Tuning a minibinder against a bacterial CinA C-terminal domain-containing protein

Target sequence: MPDAFESFLVEAQTHQTEIVVDHLRADCAGLSISLVDLGTQGLLSYWFSYYLPHQLMATVTIHHPSVLIRPLGVPAKLIQTHGCASACVAEHMARQARRLHATQLGVALGDYNDDQRCFYLGVSYATITEALPVPSPKKPDSPSLDTVLAGATLLHYYMQRVRSRHASL

Starting binder, 83 residues: GEEERRKQIEKDLKELKAALKITEDEVERMEEENIEEPSQLAEIASGIAWILIKDLEEDGADPEEVAELKEKHKRLYKALFDR

Here is the predicted structure of the unmutated complex.
Amino acid sequence: MPDAFESFLVEAQTHQTEIVVDHLRADCAGLSISLVDLGTQGLLSYWFSYYLPHQLMATVTIHHPSVLIRPLGVPAKLIQTHGCASACVAEHMARQARRLHATQLGVALGDYNDDQRCFYLGVSYATITEALPVPSPKKPDSPSLDTVLAGATLLHYYMQRVRSRHASL
Amino acid sequence: GEEERRKQIEKDLKELKAALKITEDEVERMEEENIEEPSQLAEIASGIAWILIKDLEEDGADPEEVAELKEKHKRLYKALFDR
């Protein structure tokens, strides 16, 4: 029988959206979600709106980093210090989404980080705020469903662990 | 408690080594076949390795072992994505 971890990776590789959706729905059961989509220019927002309509309370699609400051409340000095594509800014966007929309979970996909070869996915839940790398060898020429699926898969893996760890510890 | 923490650490180390094996095999394949971009499986495995390393550090796993695996992850990450 294949290891559960190996089975998970094979399922993710097949790009079976319905499997990832079922997992995320279970991981996020009973949670309200706010989302910020900078990195995929609205594609992640659409994906969540379509597949998780009962959990998603609000989404903000950002097309230019200047709107991080005013509508979302990300401090200008944070962006100046770390860059808009940094883990720190992704974390802050997720925290602000959660605060502004009064949800239990905040998720934010940052801009492509050329130095780190990833998009940072910010996650804010309970007392935790973290950024997960969603690796990508290059900035896609256009928003990519592959990025959305990789981000969703990593979010599932992370949320399963966070909820399990809180339940145990 | 402590026994559950030890079991979780052992599981996490096993999964981290598996994720690193996946990325290592992909680096070899990319070199042998002169491929510029890694498979999505390797991309996801690399992200999972990042998550596991952070959790192992928080859970107080053996710092020497975690540091070795973290360094291996850094090398493989560069080999996958800095071409």

The site on this CinA C-terminal domain-containing protein includes a helical surface with A150, T153, L154 and Y157, followed by the positively charged R161 and R165. Alongside lie a strand carrying E130, L132, P133 and P135, and loops carrying R117 and P137. The binder has three helices and meets the site mainly through the second. All structures and binding outcomes here are predictions, with no measurements behind them.

Each step makes substitutions in the current lead, the best binder so far.

Step 1. What does Q40L+D55N do? On the binder's second helix, Q40 hydrogen-bonds to target H15 and the D146 backbone, while D55 forms a salt bridge with target R161 and touches R165.

Prediction: The pair is expected to reduce affinity and is dropped. L40 rests against D146, and N55 touches R161 without a charge to pair with it. Losing polar interactions is the likely cost.

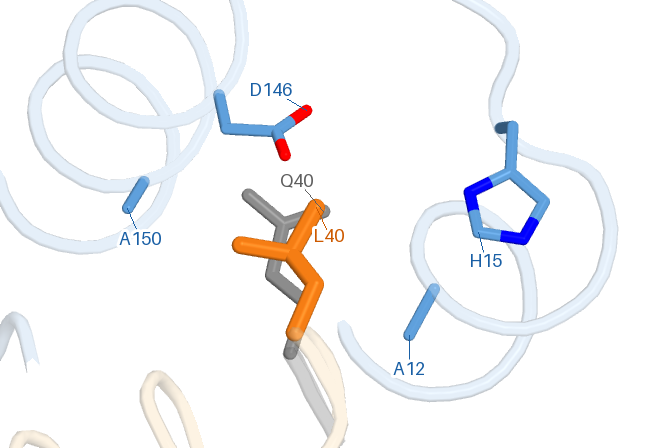
Q40L near target H15 and D146, with the old side chain gray, the new one orange and target residues blue. In every panel, a dashed line is a polar contact in that particular model; only those that persist from model to model count as bonds in the text.

Step 2. How does E58R fare? Binder E58, on the second helix, pairs with target R165 but also lies near the negative E130.

Prediction: Binding is predicted to improve, and E58R is carried forward. R58 forms a salt bridge with E130, suggesting that relieving this repulsion outweighs losing the old pairing.

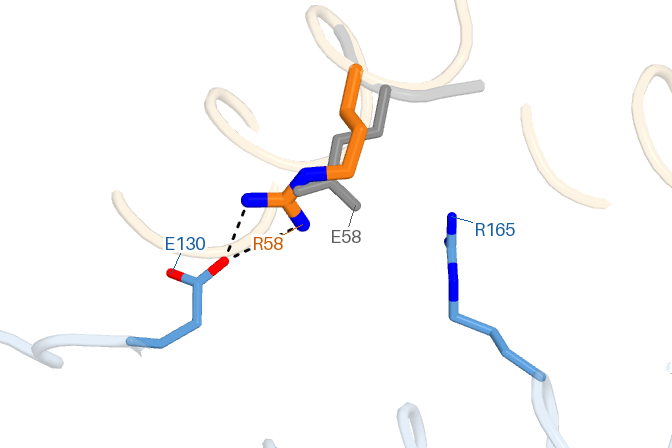
E58R with target E130 and R165.

Step 3. What follows from I48K+D82E? Binder I48, midway along the second helix, contacts target F5, F8 and Y157. D82, in the binder's tail, pairs with target R117.

Prediction: Together they are predicted to boost binding, and both join the current lead. K48 keeps only the Y157 contact, and E82 just grazes target D115 and R117. Elsewhere, binder E15 gains a salt bridge to target R161 and binder F81 a backbone hydrogen bond to R117, while contacts with target F5 and L9 fall away. The new polar links may explain the gain, but neither substitution can be credited alone.

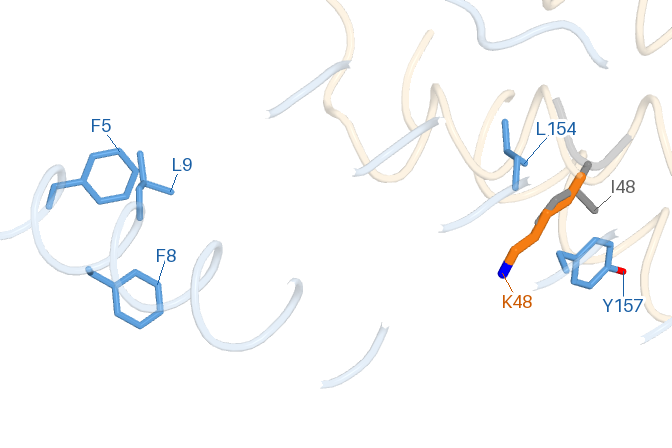
I48K with target F5, F8, L9, L154 and Y157.

Step 4. What about E43L+L52D, both on the second helix? Binder E43 skims target P135 through P137, and L52 leans on target Y157.

Prediction: This pair is predicted to impair binding severely and is dropped. L43 meets both prolines and D52 pairs with target R161, but the binder shifts, and its D12, E15 and E37 lose interactions. The new contacts apparently cannot repay those losses.

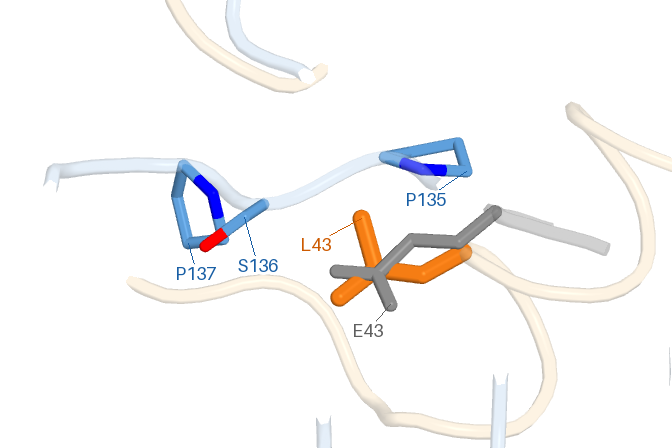
E43L beside target P135, S136 and P137.

Step 5. How does E31D+Q40L compare? Binder E31, on the first helix, has no lasting target contact, and Q40 hydrogen-bonds to the target's D146 backbone.

Prediction: The combination is expected to enhance affinity, and both substitutions are kept. D31 stays off the target and L40 lies against D146, which does not readily explain the gain. Since Q40L also appeared in step 1, suspicion there falls on D55N, although the backgrounds differ.

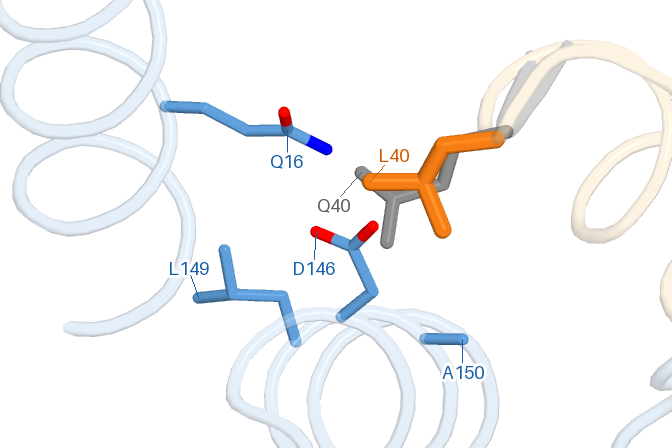
Q40L among target Q16, D146, L149 and A150.

Step 6. What happens with D12W+W50K? On the binder's first helix, D12 pairs with target R161; on its second, W50 covers target L132 and P133.

Prediction: Binding is predicted to diminish sharply, so the current lead stands. No reliable bound arrangement emerges. Removing both a salt bridge and an aromatic cover for the nonpolar strand residues is a plausible cause.

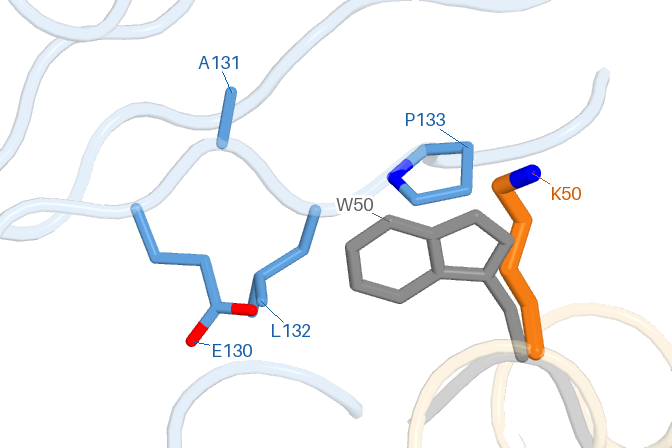
W50K laid onto the earlier design's pose, beside target E130 through P133.

Step 7. Where does K48L+D55S take the design? Binder K48 lies against target Y157, and D55 now pairs with both R161 and R165.

Prediction: A large reduction in affinity is expected, and neither substitution stays. L48 reaches target F5, L9, L154 and Y157, but S55 hardly reaches R161, and binder I44 and I51 lose touch with target T153 and L132, respectively. Extra nonpolar contact probably cannot replace the aspartate's salt bridges.

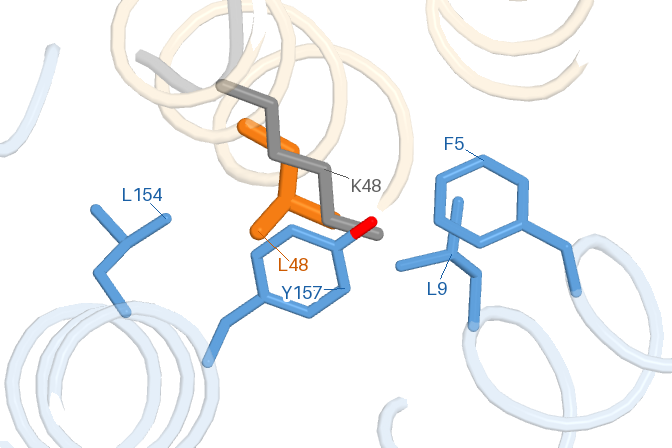
K48L with target F5, L9, L154 and Y157.

Step 8. What is the effect of E43A+E82G? Binder E43 brushes target P135 and P137, and E82 brushes target D115 and R117.

Prediction: Predicted binding is essentially unchanged, and the current lead is retained. A43 and G82 keep faint contact with P135 and R117, respectively, so both glutamates seem to contribute little.

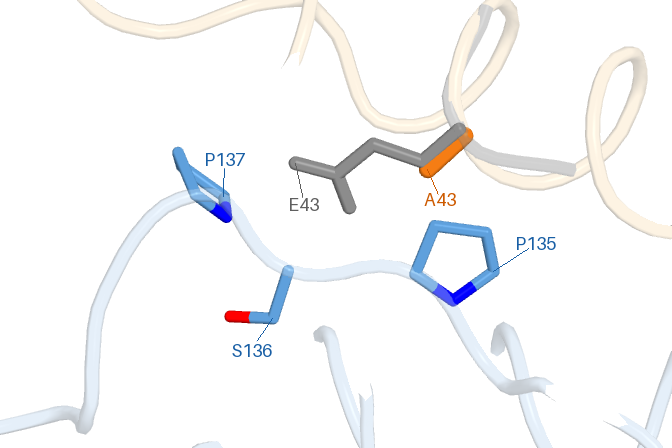
E43A near target P135, S136 and P137.

Step 9. What does I44E do alone? Binder I44, on the second helix, sits against target A150 and T153.

Prediction: It is predicted to impair binding greatly and is discarded. The binder can no longer be placed with confidence, probably because a carboxylate is costly to bury against this largely nonpolar patch.

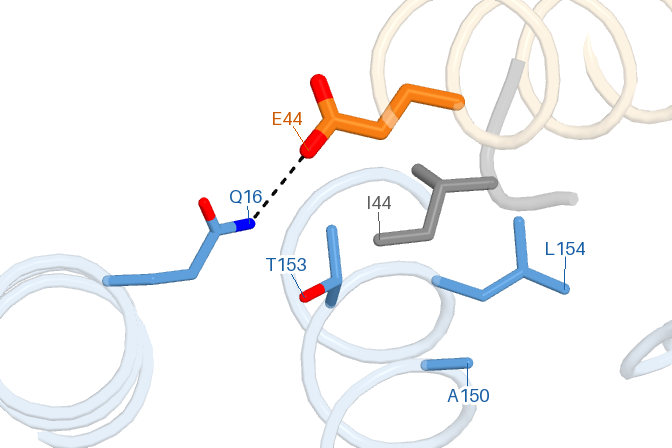
I44E with target Q16, A150, T153 and L154.

Step 10. How about G47A+R75K? Binder G47, on the second helix, lightly touches target P133, P135 and L154. R75, on the third, makes no persistent contact.

Prediction: The pair is expected to reduce affinity steeply and is set aside. A47 presses on P135 and L154, binder K54 gains a salt bridge to target E130, and binder F81 loses target S136. These contacts do not clearly explain the drop, though even a methyl group may crowd position 47.

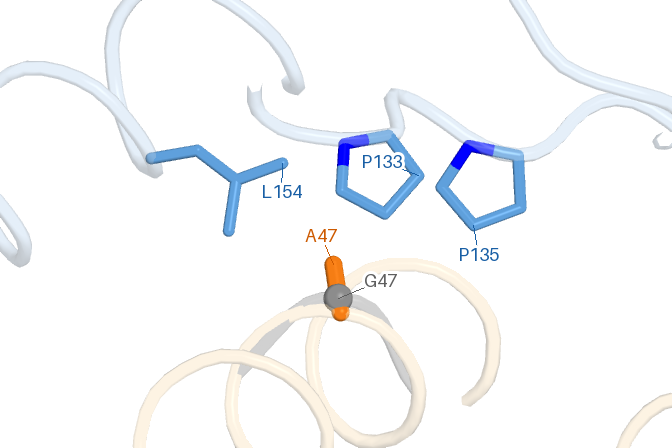
G47A facing target P133, P135 and L154.

Step 11. What comes of S46W+L52E? On the binder's second helix, S46 grazes target P135 and L52 contacts target Y157.

Prediction: Predicted binding is much diminished, leaving the current lead in place. W46 meets target P133 and P135, while E52 hydrogen-bonds to Y157 and pairs with R161. However, binder E37, Y77 and F81 lose contacts with target P137, P135 and R117, respectively. As in step 4, local gains seem to disturb the wider fit.

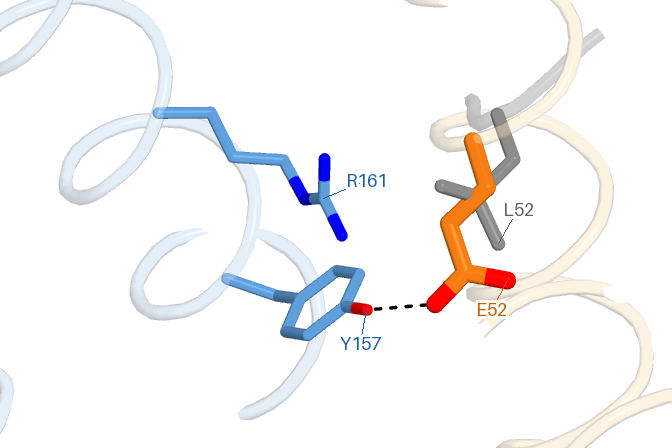
L52E with target Y157 and R161.

Step 12. How does E82Q fare? Binder E82 has only glancing contact with target D115 and R117.

Prediction: Affinity is expected to stay about level, and E82 remains. Q82 hydrogen-bonds to the D115 backbone and rests on R117, but such contacts may be worth little at a chain end.

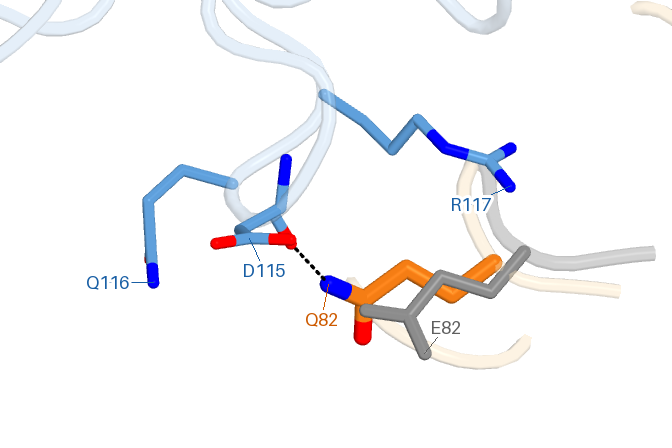
E82Q beside target D115, Q116 and R117.

Step 13. What does I44L+D55P bring? Binder I44 contacts target A150 and T153, and D55 bridges target R161 and R165.

Prediction: The pair is predicted to diminish binding heavily and is dropped. No dependable pose is found. Proline removes the charge and probably distorts the helix, so leucine's own effect cannot be judged.

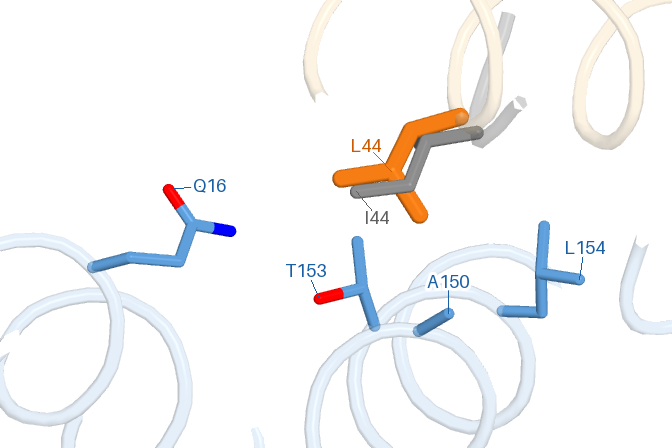
I44L with target Q16, A150, T153 and L154.

Step 14. What about G47Y+K48Y? Binder G47 lies close to target P133, P135 and L154, and K48 touches target Y157.

Prediction: Greatly impaired binding is predicted, and both are discarded. The binder's placement becomes uncertain. A tyrosine may not fit where glycine sat, consistent with step 10, though neither step isolates position 47.

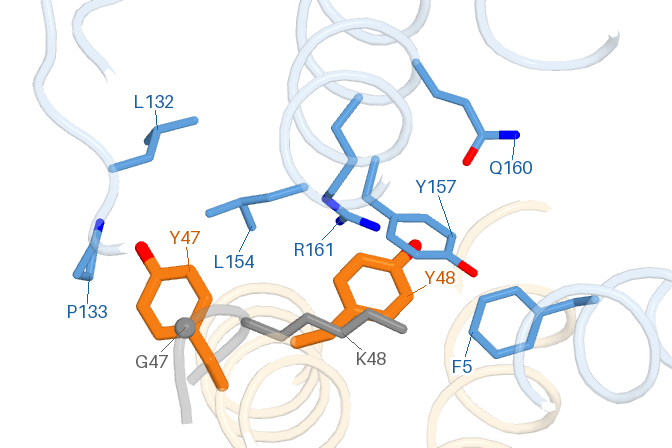
G47Y+K48Y amid target residues including L132, P133, L154 and Y157.

Step 15. How does E37R+L52F compare? E37, in the binder loop before the second helix, touches target P137 and pairs with K138. Binder L52 rests on target Y157.

Prediction: This combination is expected to reduce affinity substantially and is not kept. R37 retains P137 but loses the salt bridge, F52 only skims Y157 and R161, and binder E15 loses its hydrogen bond to Y157. Both charge reversal and a poorly fitting ring could contribute.

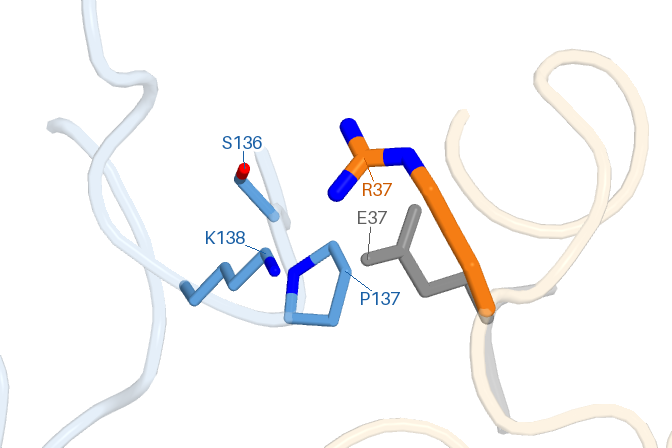
E37R near target S136, P137 and K138.

Step 16. What results from K48E+R58H? Binder K48 contacts target Y157, while R58 now sits near the similarly charged target R165, without a steady bridge to E130.

Prediction: Binding is predicted to be severely impaired, and the current lead holds. With no trustworthy pose, contacts offer no explanation. Glutamate may suit the aromatic Y157 less well than lysine does.

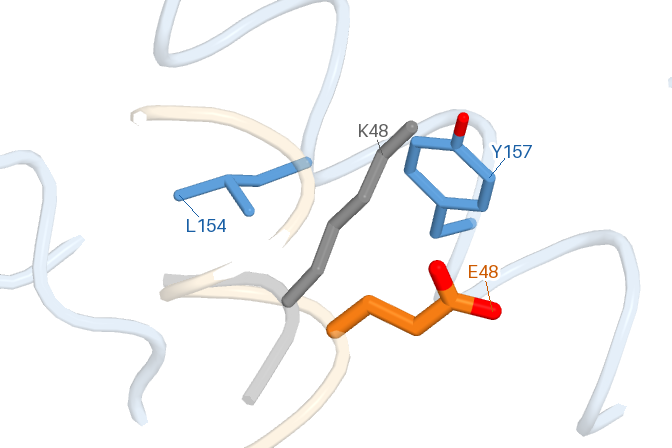
K48E with target L154 and Y157.

The best design overall comes from step 5 and carries E31D+Q40L+I48K+E58R+D82E. These substitutions together are predicted to improve binding greatly over the start, with a confidently modelled interface.

Final sequence: GEEERRKQIEKDLKELKAALKITEDEVERMDEENIEEPSLLAEIASGKAWILIKDLERDGADPEEVAELKEKHKRLYKALFER

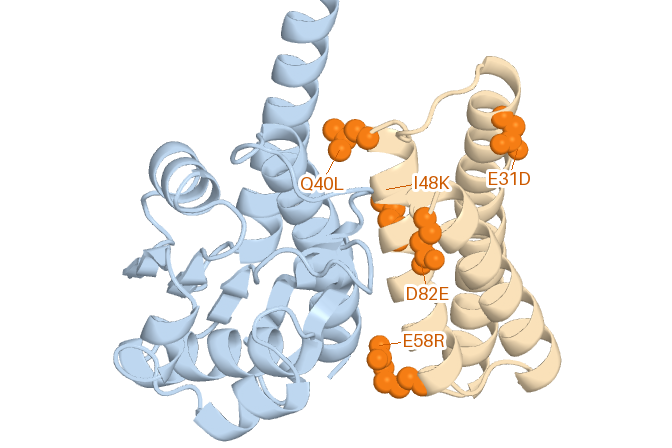
The final complex, with the target pale blue, the binder pale orange and side chains that differ from the start as orange spheres.

The predictions favor a nonpolar face on the binder's second helix: I44 against target A150 and T153, W50 over L132 and P133, I51 against L132, Y157 and Y158, and L52 on Y157. Around it they favor acidic binder residues, with D12, E15 and D55 engaging target R161, D55 also reaching R165, and E37 pairing with K138. The binder's aromatic Y77 and F81 hold the target's R117 loop and the stretch around P135.

Arginine is favored over glutamate at binder position 58, the only gain traced to a single substitution. L40 and K48 belong to favorable pairs, while positions 43 and 82 appear tolerant of some change. The predictions argue against glutamate at 44 and, on the evidence of paired substitutions, against enlarging G47, replacing W50 or L52, or removing the charge of D55. New local contacts are a poor trade when the established interface gives way to make them.